Client: The target is Protein Churchill from Neocallimastigaceae: MCQECVIEVSPDRGNITVESGFYPLNMKKCKNCQTFSTPKTTDYVNDETEDSTSITITYNHTCSKCNHLIASHEYTYQLNDGYHEYTMNCDLCGMGEANVSVLPVDPKKILESYS

The starting binder is: NSKKERREIYNFVRDQVLEHVKVFPHMDLSEKNKERIAKEFLKLLRRVFPASESFIREIIREGLDEAFRRIREARRQ

Co-folded model of the target and the binder:
């Protein structure tokens, strides 16, 4: 991890959205070569279970000019107890999570409305 | 120089979105999401570039428009 390459280490994104999936890279310049350019994706791995109930995607953000390792990115999805659970952990993209009910109306929100 | 800054900002915005969709191809291309992304880019780029907010905002929009155009074109085949 290149802490000197980033503006803010692991910015908190709160509830991440499934639709957007994109958060601007929190990068200034590559410390090694001073290039201000978009890192490339390297070492991509997608580990998905056969029933698609669990997915882990990992890759590296690597400087496109000097191959300096800037940050590692981890995205996870899991179907758990009636919820789609998402996490993102990345020094450049940020940290966040989401839980989305498989039902059209979230049962937990219905119960909260009955006080 | 302002021409170099314009090119750096434009490429940074466009290329990040294009790089992202290589991994996550189903990115939301709605105007609402584009506006969210533009605001987040502005927060970051104001901390890196001394240029005026309106200058940076204009270029962010141009870069996002081009990236979204390319993604829509790829999806139409």

All structures and binding outcomes here are computational estimates, not measurements.

What does E8→L + F49→L do to the binder's affinity for the target?

Consultant: Nothing meaningful; predicted affinity holds steady, and the starting binder remains the current lead. Its F49 rests against target F36, which its E8 only grazes. Neither leucine keeps a steady contact, and two backbone hydrogen bonds to target T38 disappear. The contacts don't explain why these losses cost so little.

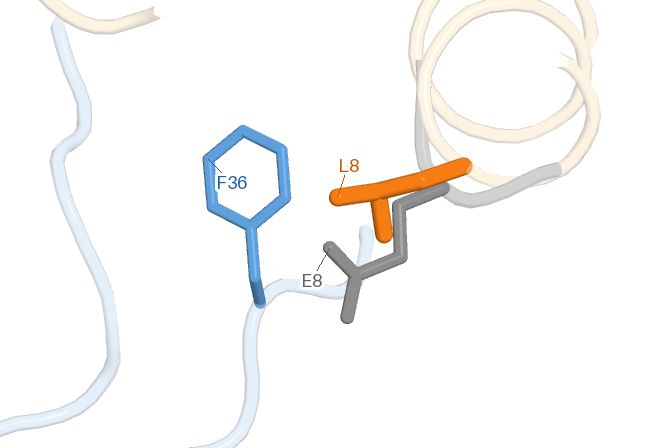
E8→L near target F36, with the old side chain gray, the new one orange and the target residue blue. Only one of the repeated predictions is pictured each time, with dashes for its possible hydrogen bonds; only those that persist from model to model count as bonds in the text.

Client: Assume V23→I + L44→N is introduced. Is binding predicted to drop?

Consultant: No, it's predicted to rise, and this design becomes the current lead. Binder I23 meets the same target residues as valine, T41, Y44 and Y59, and its extra carbon may fill the space better. Binder N44 keeps leucine's contact with target I7 but trades packing against P24 and N26 for a hydrogen bond to the target's L25 backbone, which leucine's side chain cannot make. Either substitution could account for the gain.

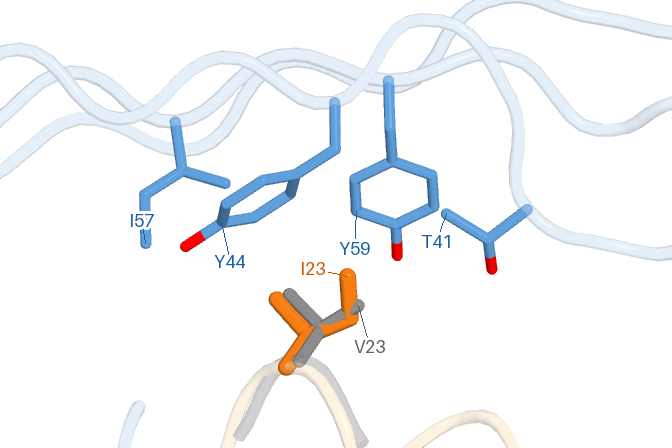
V23→I beside target T41, Y44, I57 and Y59.

Client: Compared with the current lead, does Q16→H + R47→W improve binding?

Consultant: No, predicted binding declines. Binder H16 retains glutamine's hydrogen bond to the target's L25 backbone and adds one to target Y23. Tryptophan, however, finds no steady contact, whereas binder R47 touches target I7 and forms a salt bridge with target E8. Losing that charge pair is a plausible cause, though the histidine may contribute.

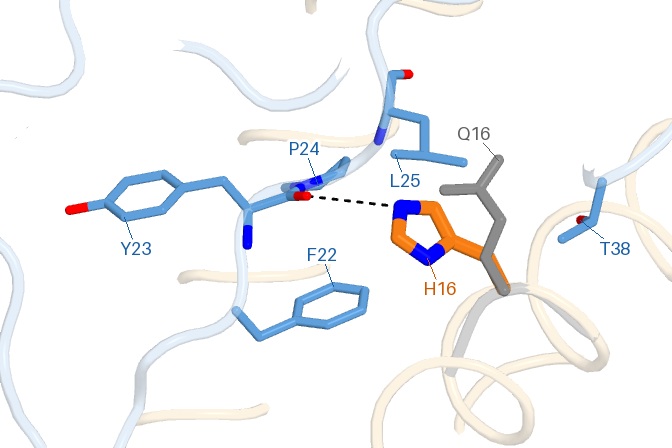
Q16→H among target F22, Y23, P24, L25 and T38.

Client: How would D15→Q + I23→L change engagement with the target?

Consultant: It greatly weakens predicted engagement. Binder L23 keeps only target Y59, losing T41 and Y44, while Q15 loosens the binder's contact with target T38. Binder E19 also loses a hydrogen bond to target T41. Leucine and isoleucine are the same size, so branching close to the backbone may matter at position 23.

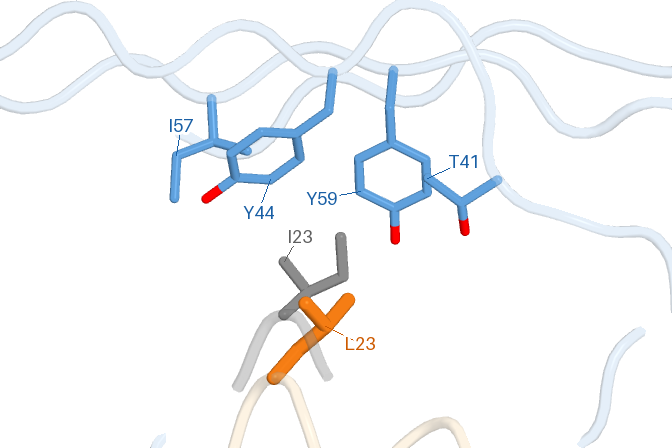
I23→L beside target T41, Y44, I57 and Y59.

Client: Should F24→Y + E40→Q be avoided?

Consultant: Yes, predicted binding drops. Binder F24 lies against target I57 and Y75, but tyrosine only skims them, perhaps because its hydroxyl fits this hydrophobic patch poorly. The binder's neutral Q40 still touches target P24 but cannot keep glutamate's salt bridge with target R13.

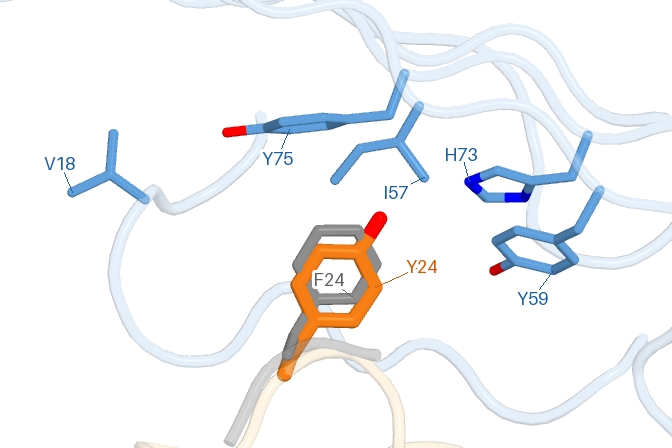
F24→Y near target I57, Y59, H73 and Y75.

Client: What does Q16→S + F49→I do to affinity?

Consultant: It raises predicted affinity, making this design the current lead. Binder S16 still touches target F22 and L25, and exchanges glutamine's hydrogen bond to the L25 backbone for side-chain and backbone hydrogen bonds with target T38. Binder positions 48 and 49 both lose contact with target F36. That suggests the small polar serine supplies the benefit, although no design isolates it.

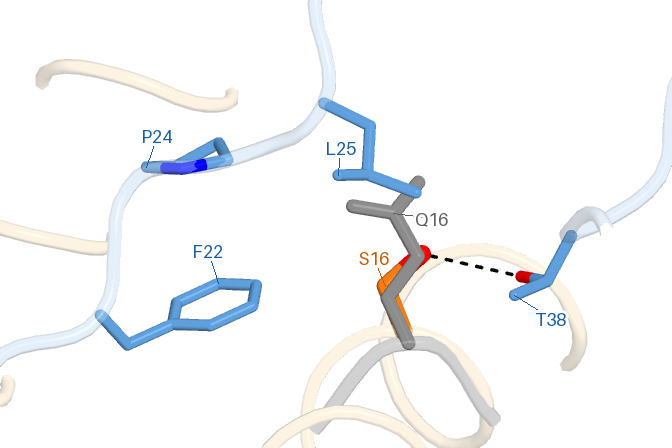
Q16→S among target F22, P24, L25 and T38.

Client: Suppose the binder carries M27→Q + L45→Y. Is binding predicted to drop?

Consultant: Yes, it's predicted to drop sharply. In the current lead, binder M27 and L45 make hydrophobic contacts with target F22 and F36, respectively. The altered binder cannot be placed reliably on the target, so its contacts are unknown. A polar glutamine may be a poor partner for the ring, or the larger tyrosine may not fit.

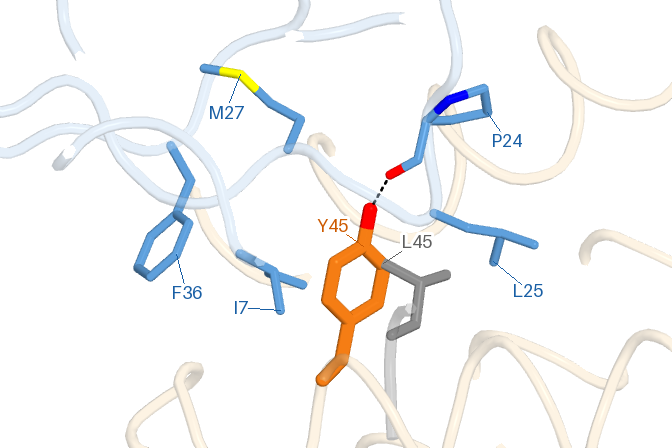
L45→Y with target I7, P24, L25, M27 and F36.

Client: Does F24→R + M27→F bind better than the current lead?

Consultant: No, it's predicted to bind less well. Binder F27 preserves methionine's contact with target F22, but R24 only brushes target Y75, where the phenylalanine sits snugly. A backbone hydrogen bond between binder D28 and target S20 also goes. A flexible, charged side chain seems a poor replacement for the ring at position 24.

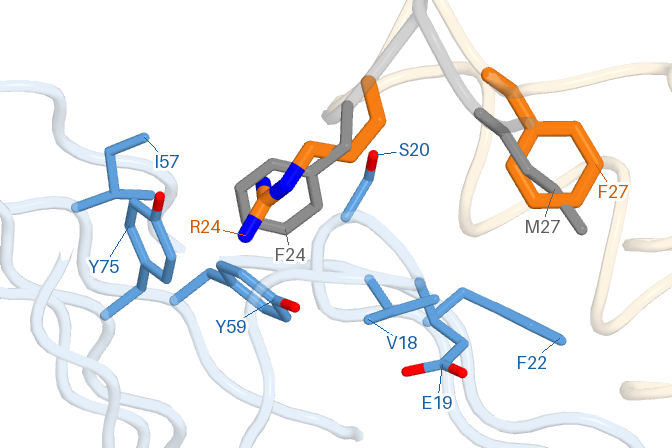
F24→R + M27→F near target S20, F22, I57 and Y75.

Client: How would V17→T + I49→F change engagement?

Consultant: It strengengthens modelled engagement, and this design becomes the current lead. Binder T17, similar in shape to valine, keeps the contact with target F22. Restoring F49 brings both it and binder V48 back against target F36, which isoleucine fails to engage. That aromatic packing may explain the gain, but the threonine could contribute, and earlier designs tolerate losing F49.

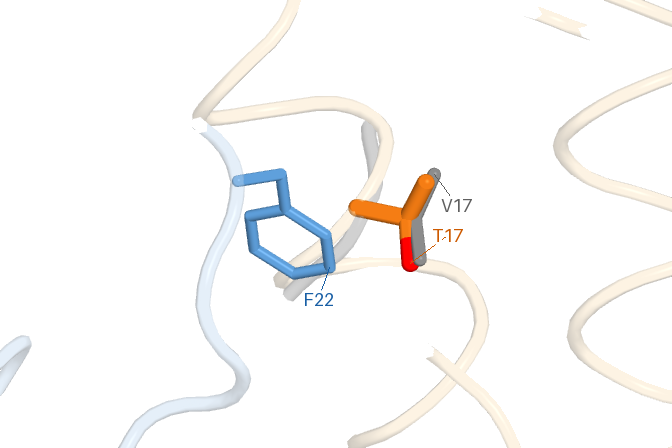
V17→T next to target F22.

Client: Should S16→L + H26→Y be avoided?

Consultant: Yes, predicted binding falls steeply. Binder S16 touches just target L25 in the current lead, while leucine also reaches F22, P24 and T38. Binder Y26 settles against target E19, which histidine hardly reaches. These added contacts don't explain the loss, though crowding at position 16 is one possibility.

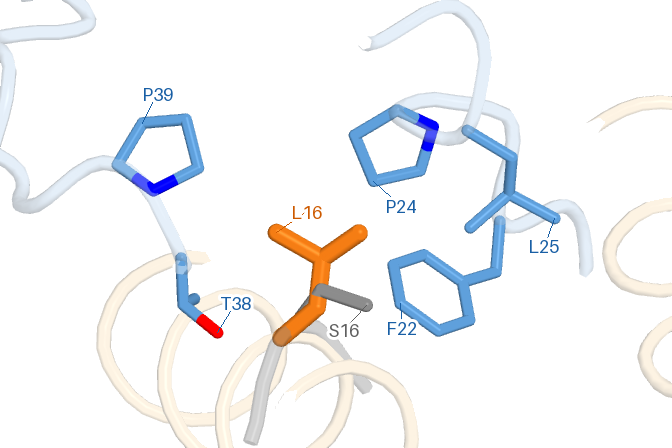
S16→L among target F22, P24, L25 and T38.

Client: What does F24→V + M27→K do to affinity?

Consultant: It lowers predicted affinity by a wide margin. Binder V24 loses target I57 and Y75, presumably because it is too short. The binder's charged K27 abandons methionine's contact with target F22 and only grazes target S20. The binder's loop thus gives up two hydrophobic holds at once.

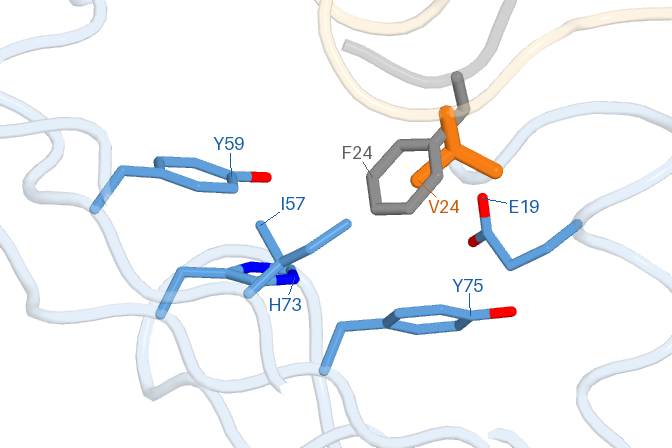
F24→V with target E19, I57 and Y75.

Client: Assume S16→Q + I23→P is introduced. Is binding expected to drop?

Consultant: Yes, a large drop is expected. Binder Q16 regains its hydrogen bond to the target's L25 backbone, but P23 loses target T41 while keeping Y44 and Y59. Proline lacks a backbone amide hydrogen and may distort the end of the binder's first helix. Reversing the serine substitution could also hurt.

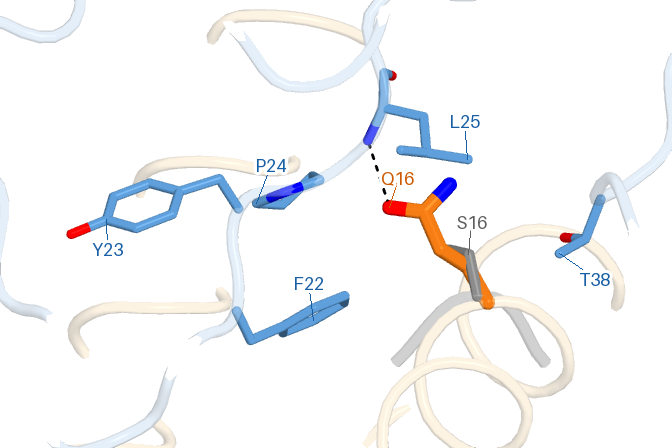
S16→Q among target F22, P24, L25 and T38.

Client: Against the current lead, does E19→D + D28→G improve binding?

Consultant: No, predicted binding is on a par, so the current lead stays. The shorter binder D19 loses glutamate's hydrogen bond to target T41. Binder G28 loses aspartate's packing against target E19 but keeps their backbone-to-backbone hydrogen bond, which needs no side chain. Neither original side chain appears essential.

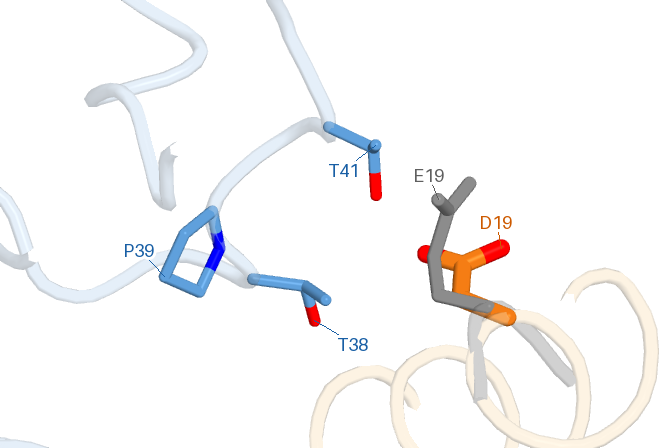
Binder E19→D near target T38, P39 and T41.

Client: How would E8→F + D15→H change the binder's engagement?

Consultant: It weakens predicted engagement severely. Binder F8 turns a glancing contact with target F36 into a firm one, and H15 touches target T38 as aspartate does. Elsewhere, binder V48 loses target I7, and binder E19 loses its hydrogen bond to target T41. The previous design tolerates losing that bond, so the contacts don't readily explain so large a decline.

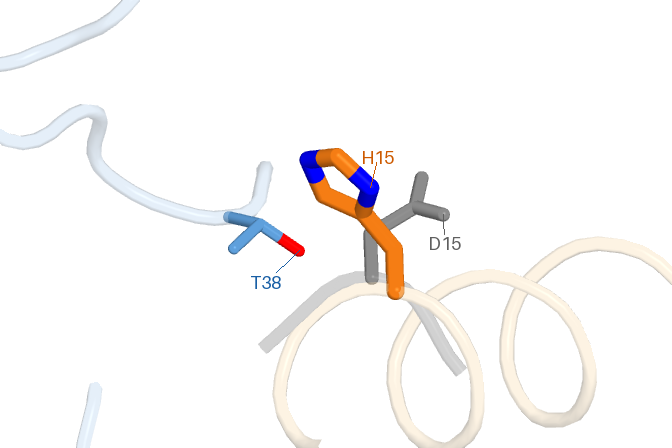
D15→H next to target T38.

Client: Should F12→E + F24→Y be avoided?

Consultant: Yes, predicted binding is far weaker. Binder F12 spans target L25, M27, F36 and T38. Glutamate hydrogen-bonds to T38 but keeps only the F36 packing, and placing a charge on this largely hydrophobic surface is probably costly. Binder Y24 also loses target I57, retaining only Y75.

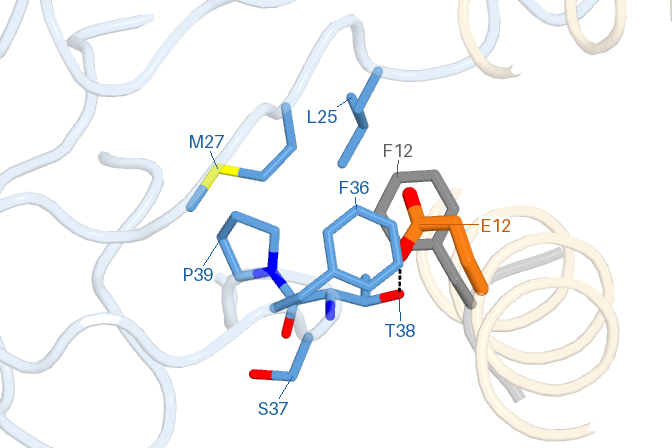
F12→E among target L25, M27, F36 and T38.

Client: What does S16→R + F24→L do to affinity?

Consultant: It lowers predicted affinity greatly. Binder R16 extends beyond target L25 to F22, T38 and the Y23 backbone, but binder N44 loses its hydrogen bonds to the backbone of target P24 and L25, possibly through crowding. Binder L24 loses target I57 and scarcely reaches Y75, suggesting that hydrophobicity alone cannot replace the ring.

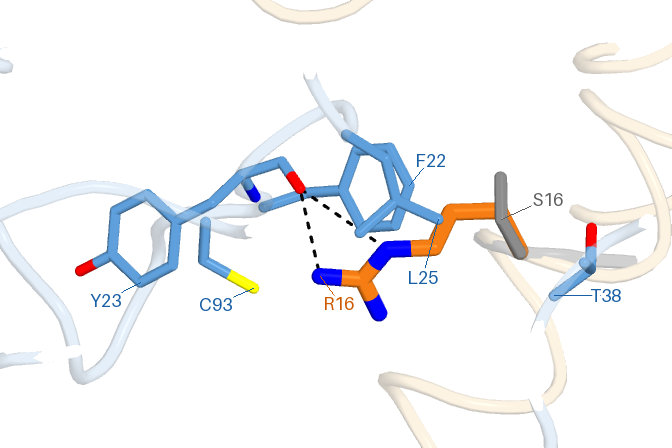
S16→R among target F22, Y23, L25 and T38.

Client: Which design is best overall?

Consultant: The current lead, carrying Q16→S + V17→T + V23→I + L44→N, with F49 restored. It has a confidently modelled interface and is predicted to bind far better than the starting binder.

Its sequence is: NSKKERREIYNFVRDSTLEHVKIFPHMDLSEKNKERIAKEFLKNLRRVFPASESFIREIIREGLDEAFRRIREARRQ

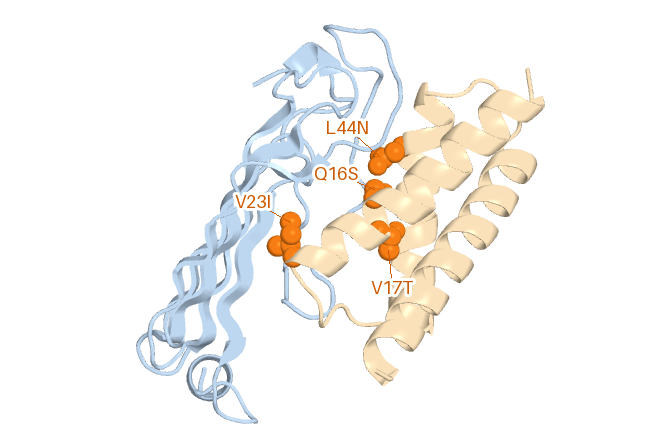
The final complex, with the target pale blue, the binder pale orange and the side chains that differ from the start as orange spheres.

Client: What does this target want from a binder?

Consultant: The predictions favor closely fitted hydrophobic contacts supported by polar ones, though the paired substitutions make each position's role an inference. They favor phenylalanine at binder position 12, against target L25, M27 and F36, and at 24, against target I57 and Y75. Isoleucine at binder position 23 suits target T41, Y44 and Y59. Binder T17, H20, M27, I37 and F41 surround target F22, while binder L45, V48 and F49 cover target F36.

Among the binder's polar residues, they favor a small serine at 16, an asparagine at 44 that bonds to the target backbone, and keeping E40 and R47, which can pair with opposite charges on the target. Binder positions 19 and 28 appear more forgiving.

The predictions argue against replacing binder F24, adding bulk at 16, putting leucine or proline at 23, or introducing charge at 12 or 27. Designs replacing binder D15 or L45 also fare poorly. Larger side chains that simply touch more of the target do not reliably improve predicted binding.